Engineer: How does a binder hold a surface where greasy side chains lie among charged groups and backbone that needs hydrogen-bond partners? That is the problem on this DUF1830 domain-containing protein from Acaryochloris.

The target sequence, possibly a single domain: MLCSYVNQTPFLEIIRISNIQNWYFEKVVFQQQRILFECHTQAVLEIYSSEFSTALLVDKIACELLQVDTTEEYLDQTV

The starting nanobody, numbered sequentially rather than by an antibody scheme: DVQLVESGGGLVQAGGSLRLSCAASGFTFSDSNLYWGRQAPGKGREWVSDINRDGIPTYYASSVKGRFTISRDNAKNTLYLQMNNLKPEDTALYYCVKIEIGPHSFDLVWGQGTQVTVSS

Folding the sequences together gives this model.
């Protein structure tokens, strides 16, 4: 399943999937950066955010809610 | 213990170049993503660039793109920032940063910083 996430905050975020056995995903997302990633339909994206020192969990999003519509918009951009 | 020690800052004329270094210790350098940040006088901290453990940069701030190049030397445990065509607005304290991974949190470890001053 192809998903998209955008960091709409002015702060650094770290996105992580930890609820899928033997699946490891972790990525830093700078302000206004878009990240495209593949994941399981049951995956939950954890969002950690920090201004300076410690990034704490601030949200969890079911990756089904981040699924890229299978329209030509994203398919044309991913290559 | 993680240590990040920046060097290579100084006074330089506009249009000049500097190369910053960050000597790292206390962790497996080759397994770590690394970052440059900066803080200009009277401004908040700004992220400048990153480089993943494979030596691939994934981000440059729009204000430095095309002028700054991040790189790493895993044999020397050293992170670099090549700064070309420097402008007075690049005047800042430049920090090397590492992200520590915990089970429920991430800690940002900032070095002491190295001062870059660009005169017109």
């Amino acid at each position: 399943m192809l998903c998209s996430y955008v960091n709409q905050t002015p702060f650094l975020e770290i996105i992580r999937i930890s609820n899928i056995q033997n699946w490891y995903f972790e990525k830093v997302v700078f302000q206004q950066q878009r990240i495209l990633f593949e994941c399981h339909t049951q995956a939950v994206l954890e969002i950690y955010s920090s201004e300076f020192s410690t990034a704490l969990l601030v949200d969890k999003i079911a990756c089904e809610l981040l699924q890229v519509d299978t329209t030509e918009e994203y398919l044309d951009q991913t290559v | 213990d993680v240590q990040l020690v920046e060097s290579g800052g100084g006074l330089v004329q506009a249009g000049g170049s500097l190369r910053l270094s960050c000597a790292a210790s206390g962790f497996t350098f080759s397994d770590s993503n690394l970052y440059w940040g900066r803080q200009a006088p009277g401004k908040g901290r700004e992220w400048v660039s990153d480089i993943n453990r494979d030596g691939i940069p994934t981000y440059y701030a729009s204000s430095v793109k095309g002028r700054f190049t991040i790189s790493r030397d895993n044999a020397k445990n050293t992170l670099y920032l090549q700064m070309n065509n420097l402008k007075p607005e690049d005047t800042a304290l430049y920090y090397c940063v590492k992200i520590e991974i915990g089970p429920h949190s991430f800690d940002l470890v900032w070095g002491q910083g190295t001062q870059v001053t660009v005169s017109s």

Analyst: All structures and outcomes here come from computation, not experiment. At the start, the nanobody's CDR3 reaches target residues including Ile14, Arg16 and the stretch from Phe52 to Ala55. Binder residues Tyr35, Trp47, Asp50 and Tyr59 gather around the target's Phe30. Each candidate is built on and compared with the reference, the best design so far.

Engineer: What does F106S do in CDR3?

Analyst: The candidate is predicted to bind worse. Phe106 lies against target Ile14, Glu26, Tyr48 and Ala55, with a backbone hydrogen bond to Ala55. Serine probably cannot fill that space, though it yields no reliable structure to inspect. The reference stays.

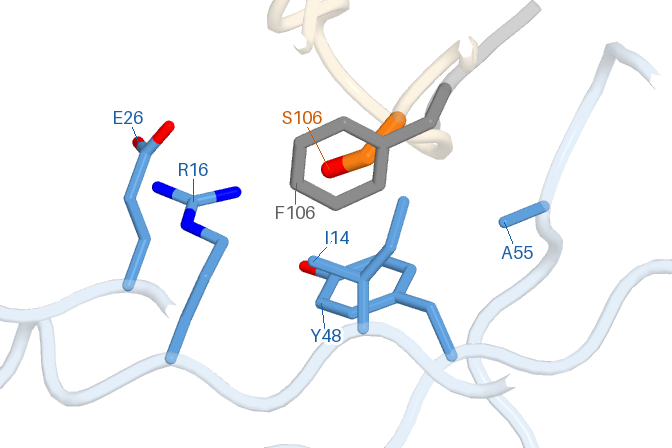
F106S, with the old side chain gray, the new one orange, and target Ile14, Arg16, Glu26, Tyr48 and Ala55 blue. These views use one predicted model apiece and draw its polar contacts as dashes; the description keeps to bonds found in a majority of the models.

Engineer: And D107Q/L108F, just along the loop?

Analyst: The modelled interaction is about unchanged, so neither is kept. Asp107's hydrogen bond to target Thr54 gives way to simple contact from glutamine. Phe108 retains leucine's contacts with target Phe52 and Ser53 and adds Leu12 and Ala55. A loss and a gain may be cancelling.

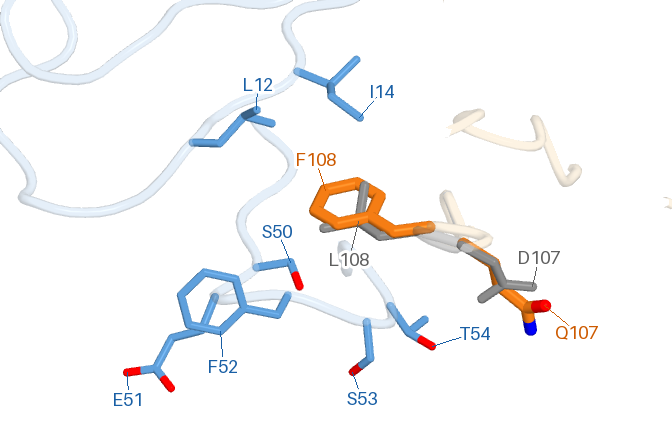
D107Q/L108F beside target Leu12, Phe52, Ser53 and Thr54.

Engineer: What about G102Y/L108F, both in CDR3?

Analyst: This pair is predicted to bind better and becomes the reference. Gly102 only grazes target Arg16, whereas Tyr102 hydrogen-bonds to it through the backbone. Phe108 extends to target Leu12, and the binder's Trp110 settles against target Phe52. Both the bond and the extra nonpolar burial could help, and their effects cannot be separated.

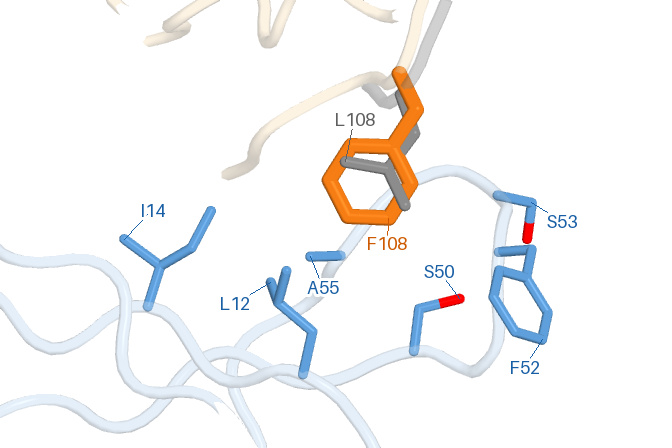
L108F among target Leu12, Ile14, Phe52 and Ser53.

Engineer: How does S105Y/F108L fare in the same loop?

Analyst: Predicted binding holds level, and the reference stands. Tyr105 rests against target Thr54, which serine only brushes, while Leu108 gives up the ring's reach to target Leu12. One change may offset the other.

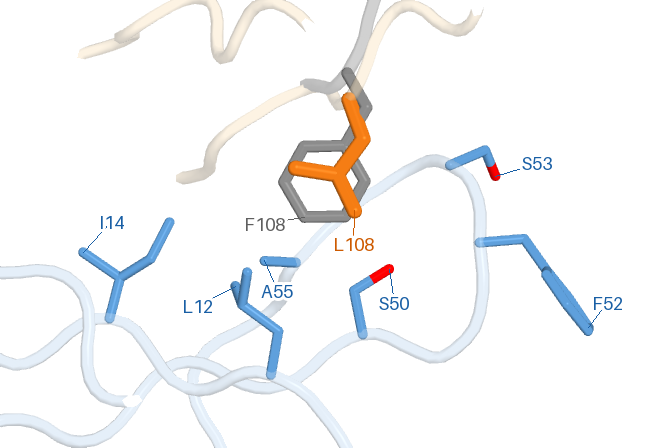
F108L with target Leu12, Phe52 and Ser53.

Engineer: What happens with D107Q alone?

Analyst: It makes no appreciable difference to the prediction and is not kept. Aspartate's hydrogen bond to target Thr54 disappears, and glutamine only skims target Ser53 and Thr54. That bond seems dispensable in this setting.

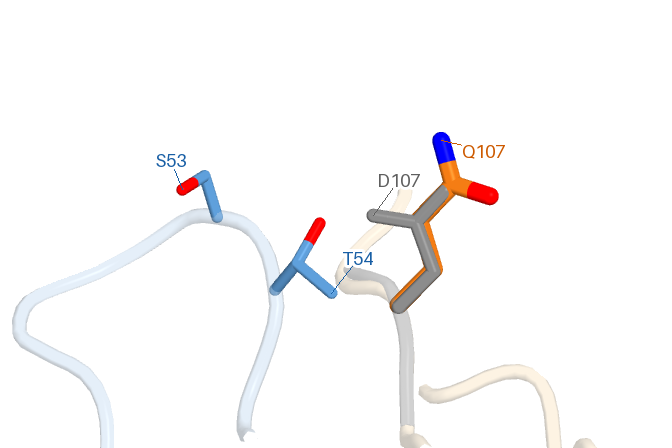
D107Q next to target Ser53 and Thr54.

Engineer: What about Y35F/Y59Q, in CDR1 and CDR2 respectively?

Analyst: The modelled interaction gets weaker, so both tyrosines stay. Each originally touches target Phe30. Phe35 keeps only its contact with target Val28, and Gln59 hardly reaches target Val28 and Gln33. Uncovering the target's aromatic ring is a plausible cost, though neither mutation can be blamed alone.

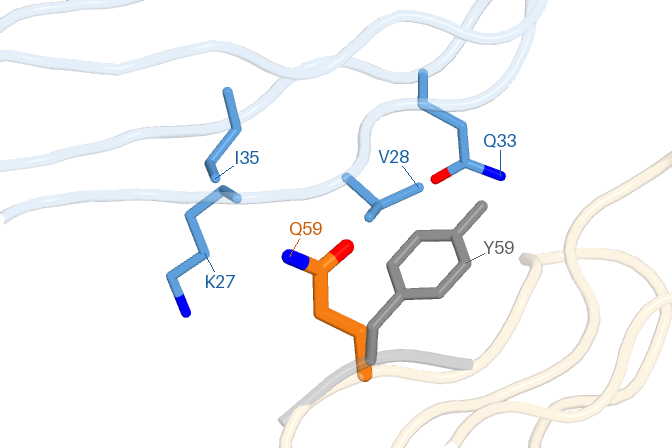
Y59Q near target Lys27, Val28, Gln33 and Ile35, with the old binder laid onto the new pose.

Engineer: Back in CDR3, what comes of S105G/D107R?

Analyst: It is predicted to bind far worse and is dropped. In the reference, Ser105 makes only glancing contacts and Asp107 hydrogen-bonds to target Thr54. The candidate has no dependable placement, so contacts cannot explain the result. Glycine might loosen the loop, and arginine's bulk and opposite charge might fit poorly.

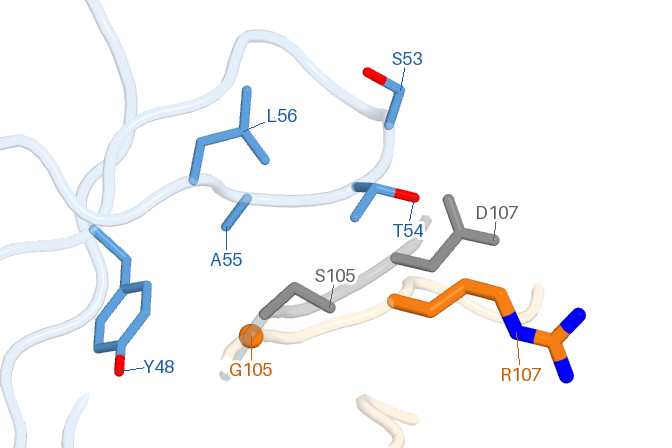
S105G/D107R alongside target Tyr48, Ser53, Thr54, Ala55 and Leu56.

Engineer: And I101T, earlier in CDR3?

Analyst: The modelled interaction gets stronger, making this the reference. Ile101 presses a hydrocarbon side chain against target Glu26, while threonine forms a hydrogen bond with it. A hydroxyl is probably a better neighbour for a carboxylate, which is costly to shield from water without a polar partner.

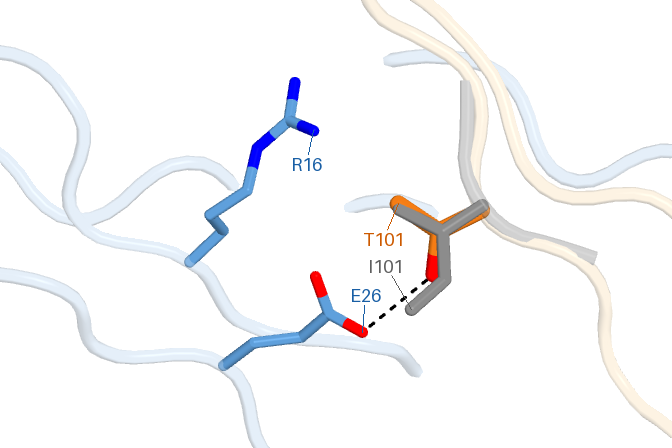
I101T with target Arg16 and Glu26.

Engineer: How does F106M compare?

Analyst: Predicted binding is far worse, and Phe106 stays. Its ring spans target Ile14, Arg16, Glu26, Tyr48 and Ala55 in this reference. Methionine gives no trustworthy arrangement, so I can only infer that a flexible nonpolar chain is a poor substitute for a broad, rigid ring.

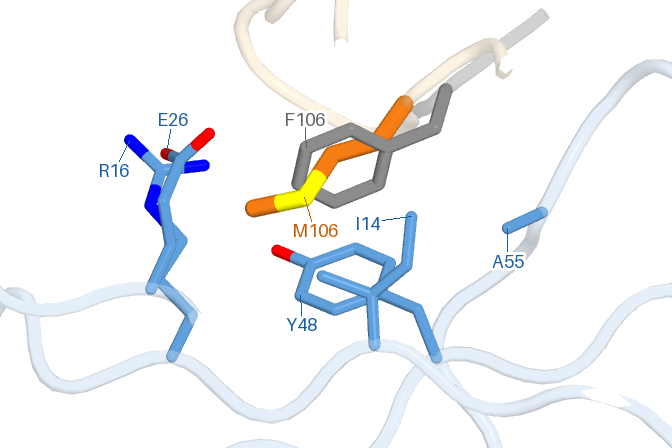
F106M amid target Ile14, Arg16, Glu26, Tyr48 and Ala55.

Engineer: What does Y35I/Y59L do in CDR1 and CDR2?

Analyst: That candidate is predicted to bind worse and is set aside. Ile35 largely loses tyrosine's hold on target Val28 and Phe30, although Leu59 keeps target Phe30 and adds Val29 and Gln33. New contacts appear elsewhere, including a hydrogen bond from binder Asn33 to target Glu26. However, binder Phe108 and Trp110 lose their bonds to the target backbone at Ser53 and Phe52, suggesting an unhelpful shift across the interface.

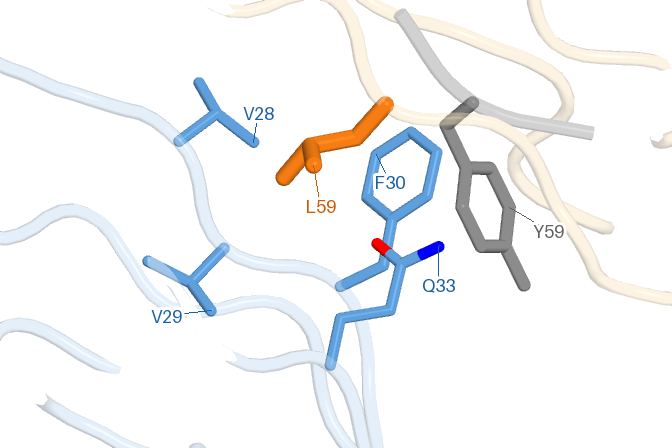
Y59L beside target Val28, Val29, Phe30 and Gln33.

Engineer: And Y59L/P103Y, pairing CDR2 with CDR3?

Analyst: The interaction weakens in the model, so the reference holds. Leu59 still meets target Phe30 and adds Val28, and Tyr103 keeps proline's backbone hydrogen bond to target Arg16. Bonds form to target Gln31 and Gln33, while binder Asp50 leaves target Phe30. These mixed changes offer no clear explanation, though losing proline's rigidity could matter.

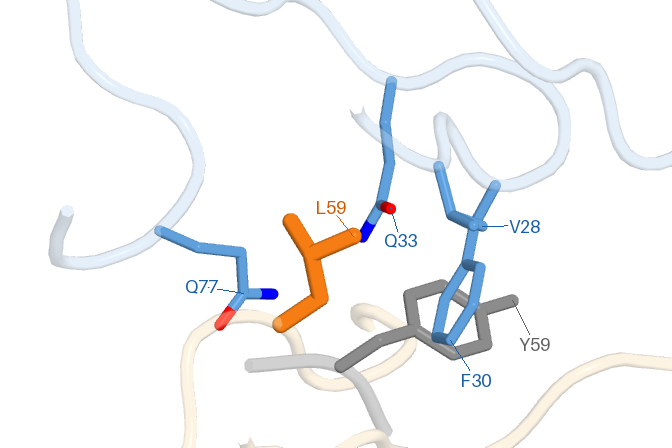
Y59L with target Val28, Phe30 and Gln33.

Engineer: What about S105Y by itself?

Analyst: It is predicted to bind better and is carried forward. Tyrosine turns serine's marginal contact into a steady one with target Thr54, and binder Thr101 fits more closely against target Glu26. The added contact apparently outweighs two losses: binder Phe106's packing against target Ala55, and binder Phe108's backbone bond to target Ser53.

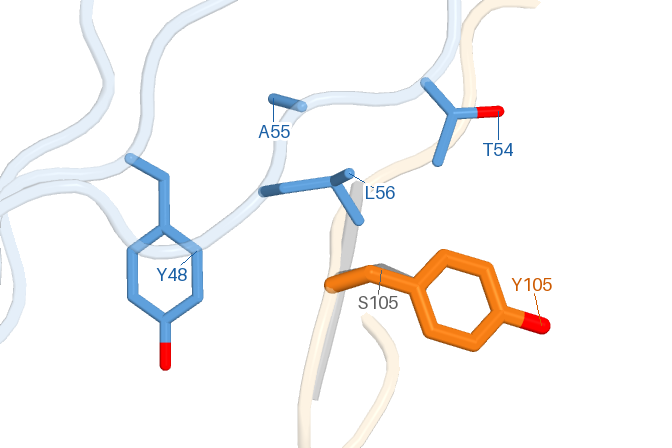
S105Y near target Tyr48, Thr54, Ala55 and Leu56.

Engineer: What is the effect of N52D in CDR2?

Analyst: The computed interaction stays much the same, and the mutation is not retained. Neither asparagine nor aspartate makes a lasting contact with the target here, which probably explains why the added charge matters so little.

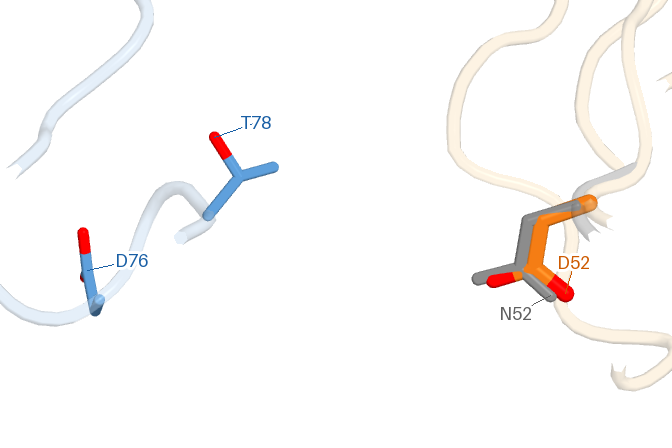
N52D with target Asp76 and Thr78.

Engineer: How does Y105D turn out in CDR3?

Analyst: The modelled interaction gets weaker, so Tyr105 remains. Both side chains touch target Thr54, and binder Phe106 and Phe108 even gain contacts, so the contact pattern does not account for it. Perhaps a charge is harder to accommodate here than a neutral ring.

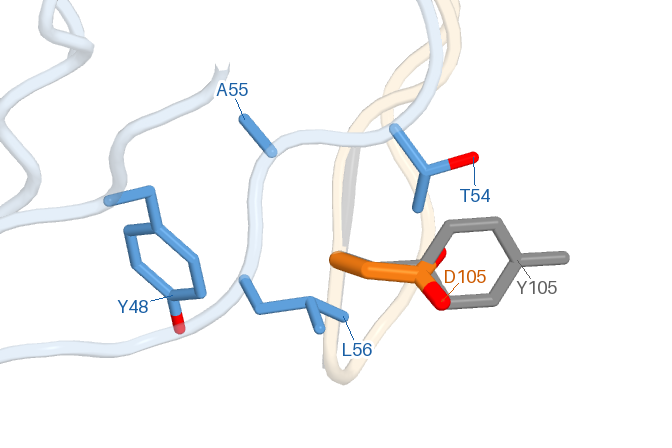
Y105D beside target Tyr48, Thr54, Ala55 and Leu56.

Engineer: And T101S/D107Q, within that loop?

Analyst: Together they are predicted to bind better, giving a new reference. Ser101 preserves threonine's hydrogen bond to target Glu26 with less bulk against it. Gln107 bonds to target Thr54, as aspartate does, and also reaches the backbone of target Ser53. Binder Phe106 regains its packing with target Ala55, and binder Phe108 its backbone bond to target Ser53. The loop may sit more comfortably. D107Q alone is neutral on an earlier reference, so the gain cannot be assigned to either mutation.

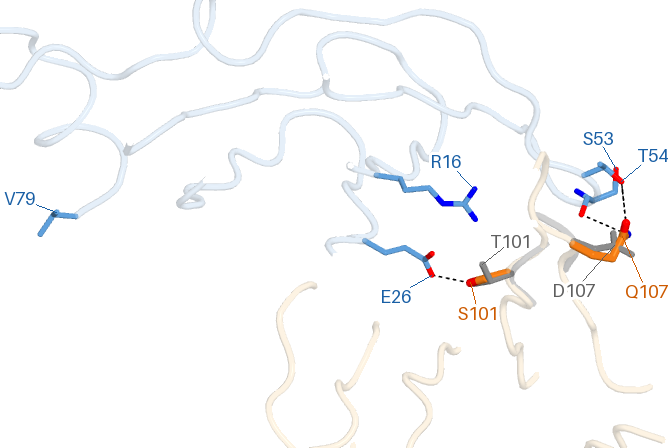
T101S/D107Q with target Arg16, Glu26, Ser53 and Thr54.

Engineer: What follows from P103D/F108N, also in CDR3?

Analyst: The modelled interaction becomes far weaker, and both are discarded. Asp103 keeps proline's backbone bond to target Arg16. Asn108 adds a hydrogen bond to the backbone of target Phe52 but loses the ring's contacts with target Leu12 and Ser50. Binder Trp110 also stops resting against target Phe52. New polar bonding seems not to repay the lost burial, although replacing proline may contribute.

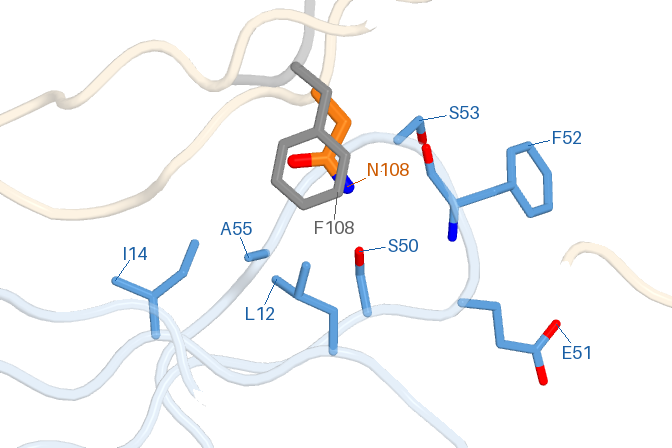
F108N among target Leu12, Ser50, Phe52 and Ser53.

Engineer: What does F106M do on this reference?

Analyst: Again it is predicted to bind far worse and is rejected. Met106 still touches target Ile14, Arg16, Glu26 and Tyr48 and keeps the backbone bond to Ala55, but no longer packs against that alanine. Binder Ile99 also loses target Leu12. Those changes look small for so large a drop, suggesting that the ring's shape matters beyond which residues it reaches.

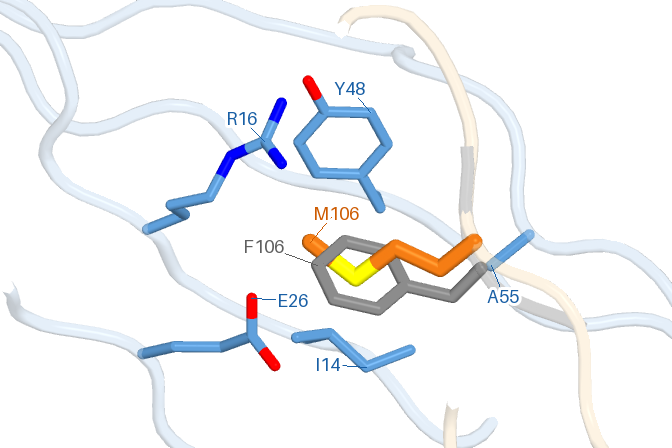
F106M surrounded by target Ile14, Arg16, Glu26, Tyr48 and Ala55.

Engineer: And F106S on the same reference?

Analyst: The interaction is modelled as far weaker, so the reference is unchanged. Ser106 hydrogen-bonds to target Arg16 and retains the backbone bond to target Ala55, but all the ring's packing is gone. Binder Pro103 loses its bond to target Arg16, and binder Gln107 its bond to target Ser53. The ring may therefore help position the surrounding loop.

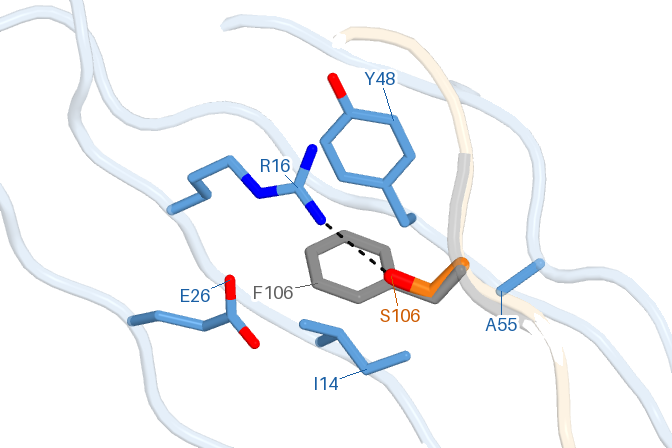
F106S with target Ile14, Arg16, Glu26, Tyr48 and Ala55.

Engineer: Which design comes out best overall?

Analyst: The one carrying I101S/G102Y/S105Y/D107Q/L108F, all in CDR3. It is predicted to bind far better than the start, with moderate confidence in the modelled interface.

Its sequence: DVQLVESGGGLVQAGGSLRLSCAASGFTFSDSNLYWGRQAPGKGREWVSDINRDGIPTYYASSVKGRFTISRDNAKNTLYLQMNNLKPEDTALYYCVKIESYPHYFQFVWGQGTQVTVSS

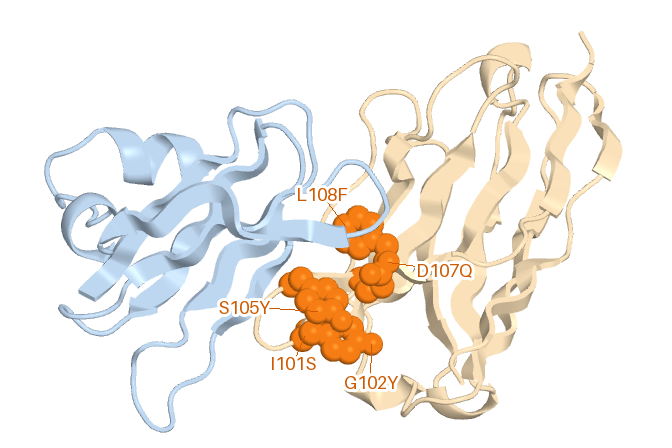
The whole final complex, with the target pale blue, the binder pale orange and the side chains that differ from the start as orange spheres.

Engineer: So what does this target want from a binder?

Analyst: The predictions favor a CDR3 that combines aromatic packing with backbone hydrogen bonds to target Arg16, Ser53 and Ala55. The clearest preference is phenylalanine at binder position 106, lying across target Ile14 and Tyr48. Single mutations also support tyrosine at 105, against target Thr54, and a small hydroxyl side chain at 101, facing target Glu26. Binder Tyr102, Gln107 and Phe108 belong to the best design, but their gains appear only in combinations.

Outside that loop, the predictions favor keeping binder Tyr35 and Tyr59 around target Phe30. Framework Trp47 and Trp110 help cover target Phe52, though no candidate varies them.

The substitutions to avoid are serine or methionine at binder position 106 and aspartate at 105. The pairs S105G/D107R and P103D/F108N are strongly disfavored, and both candidates that replace Pro103 fare worse. In these models, an added hydrogen bond does not make up for losing a well-fitted ring.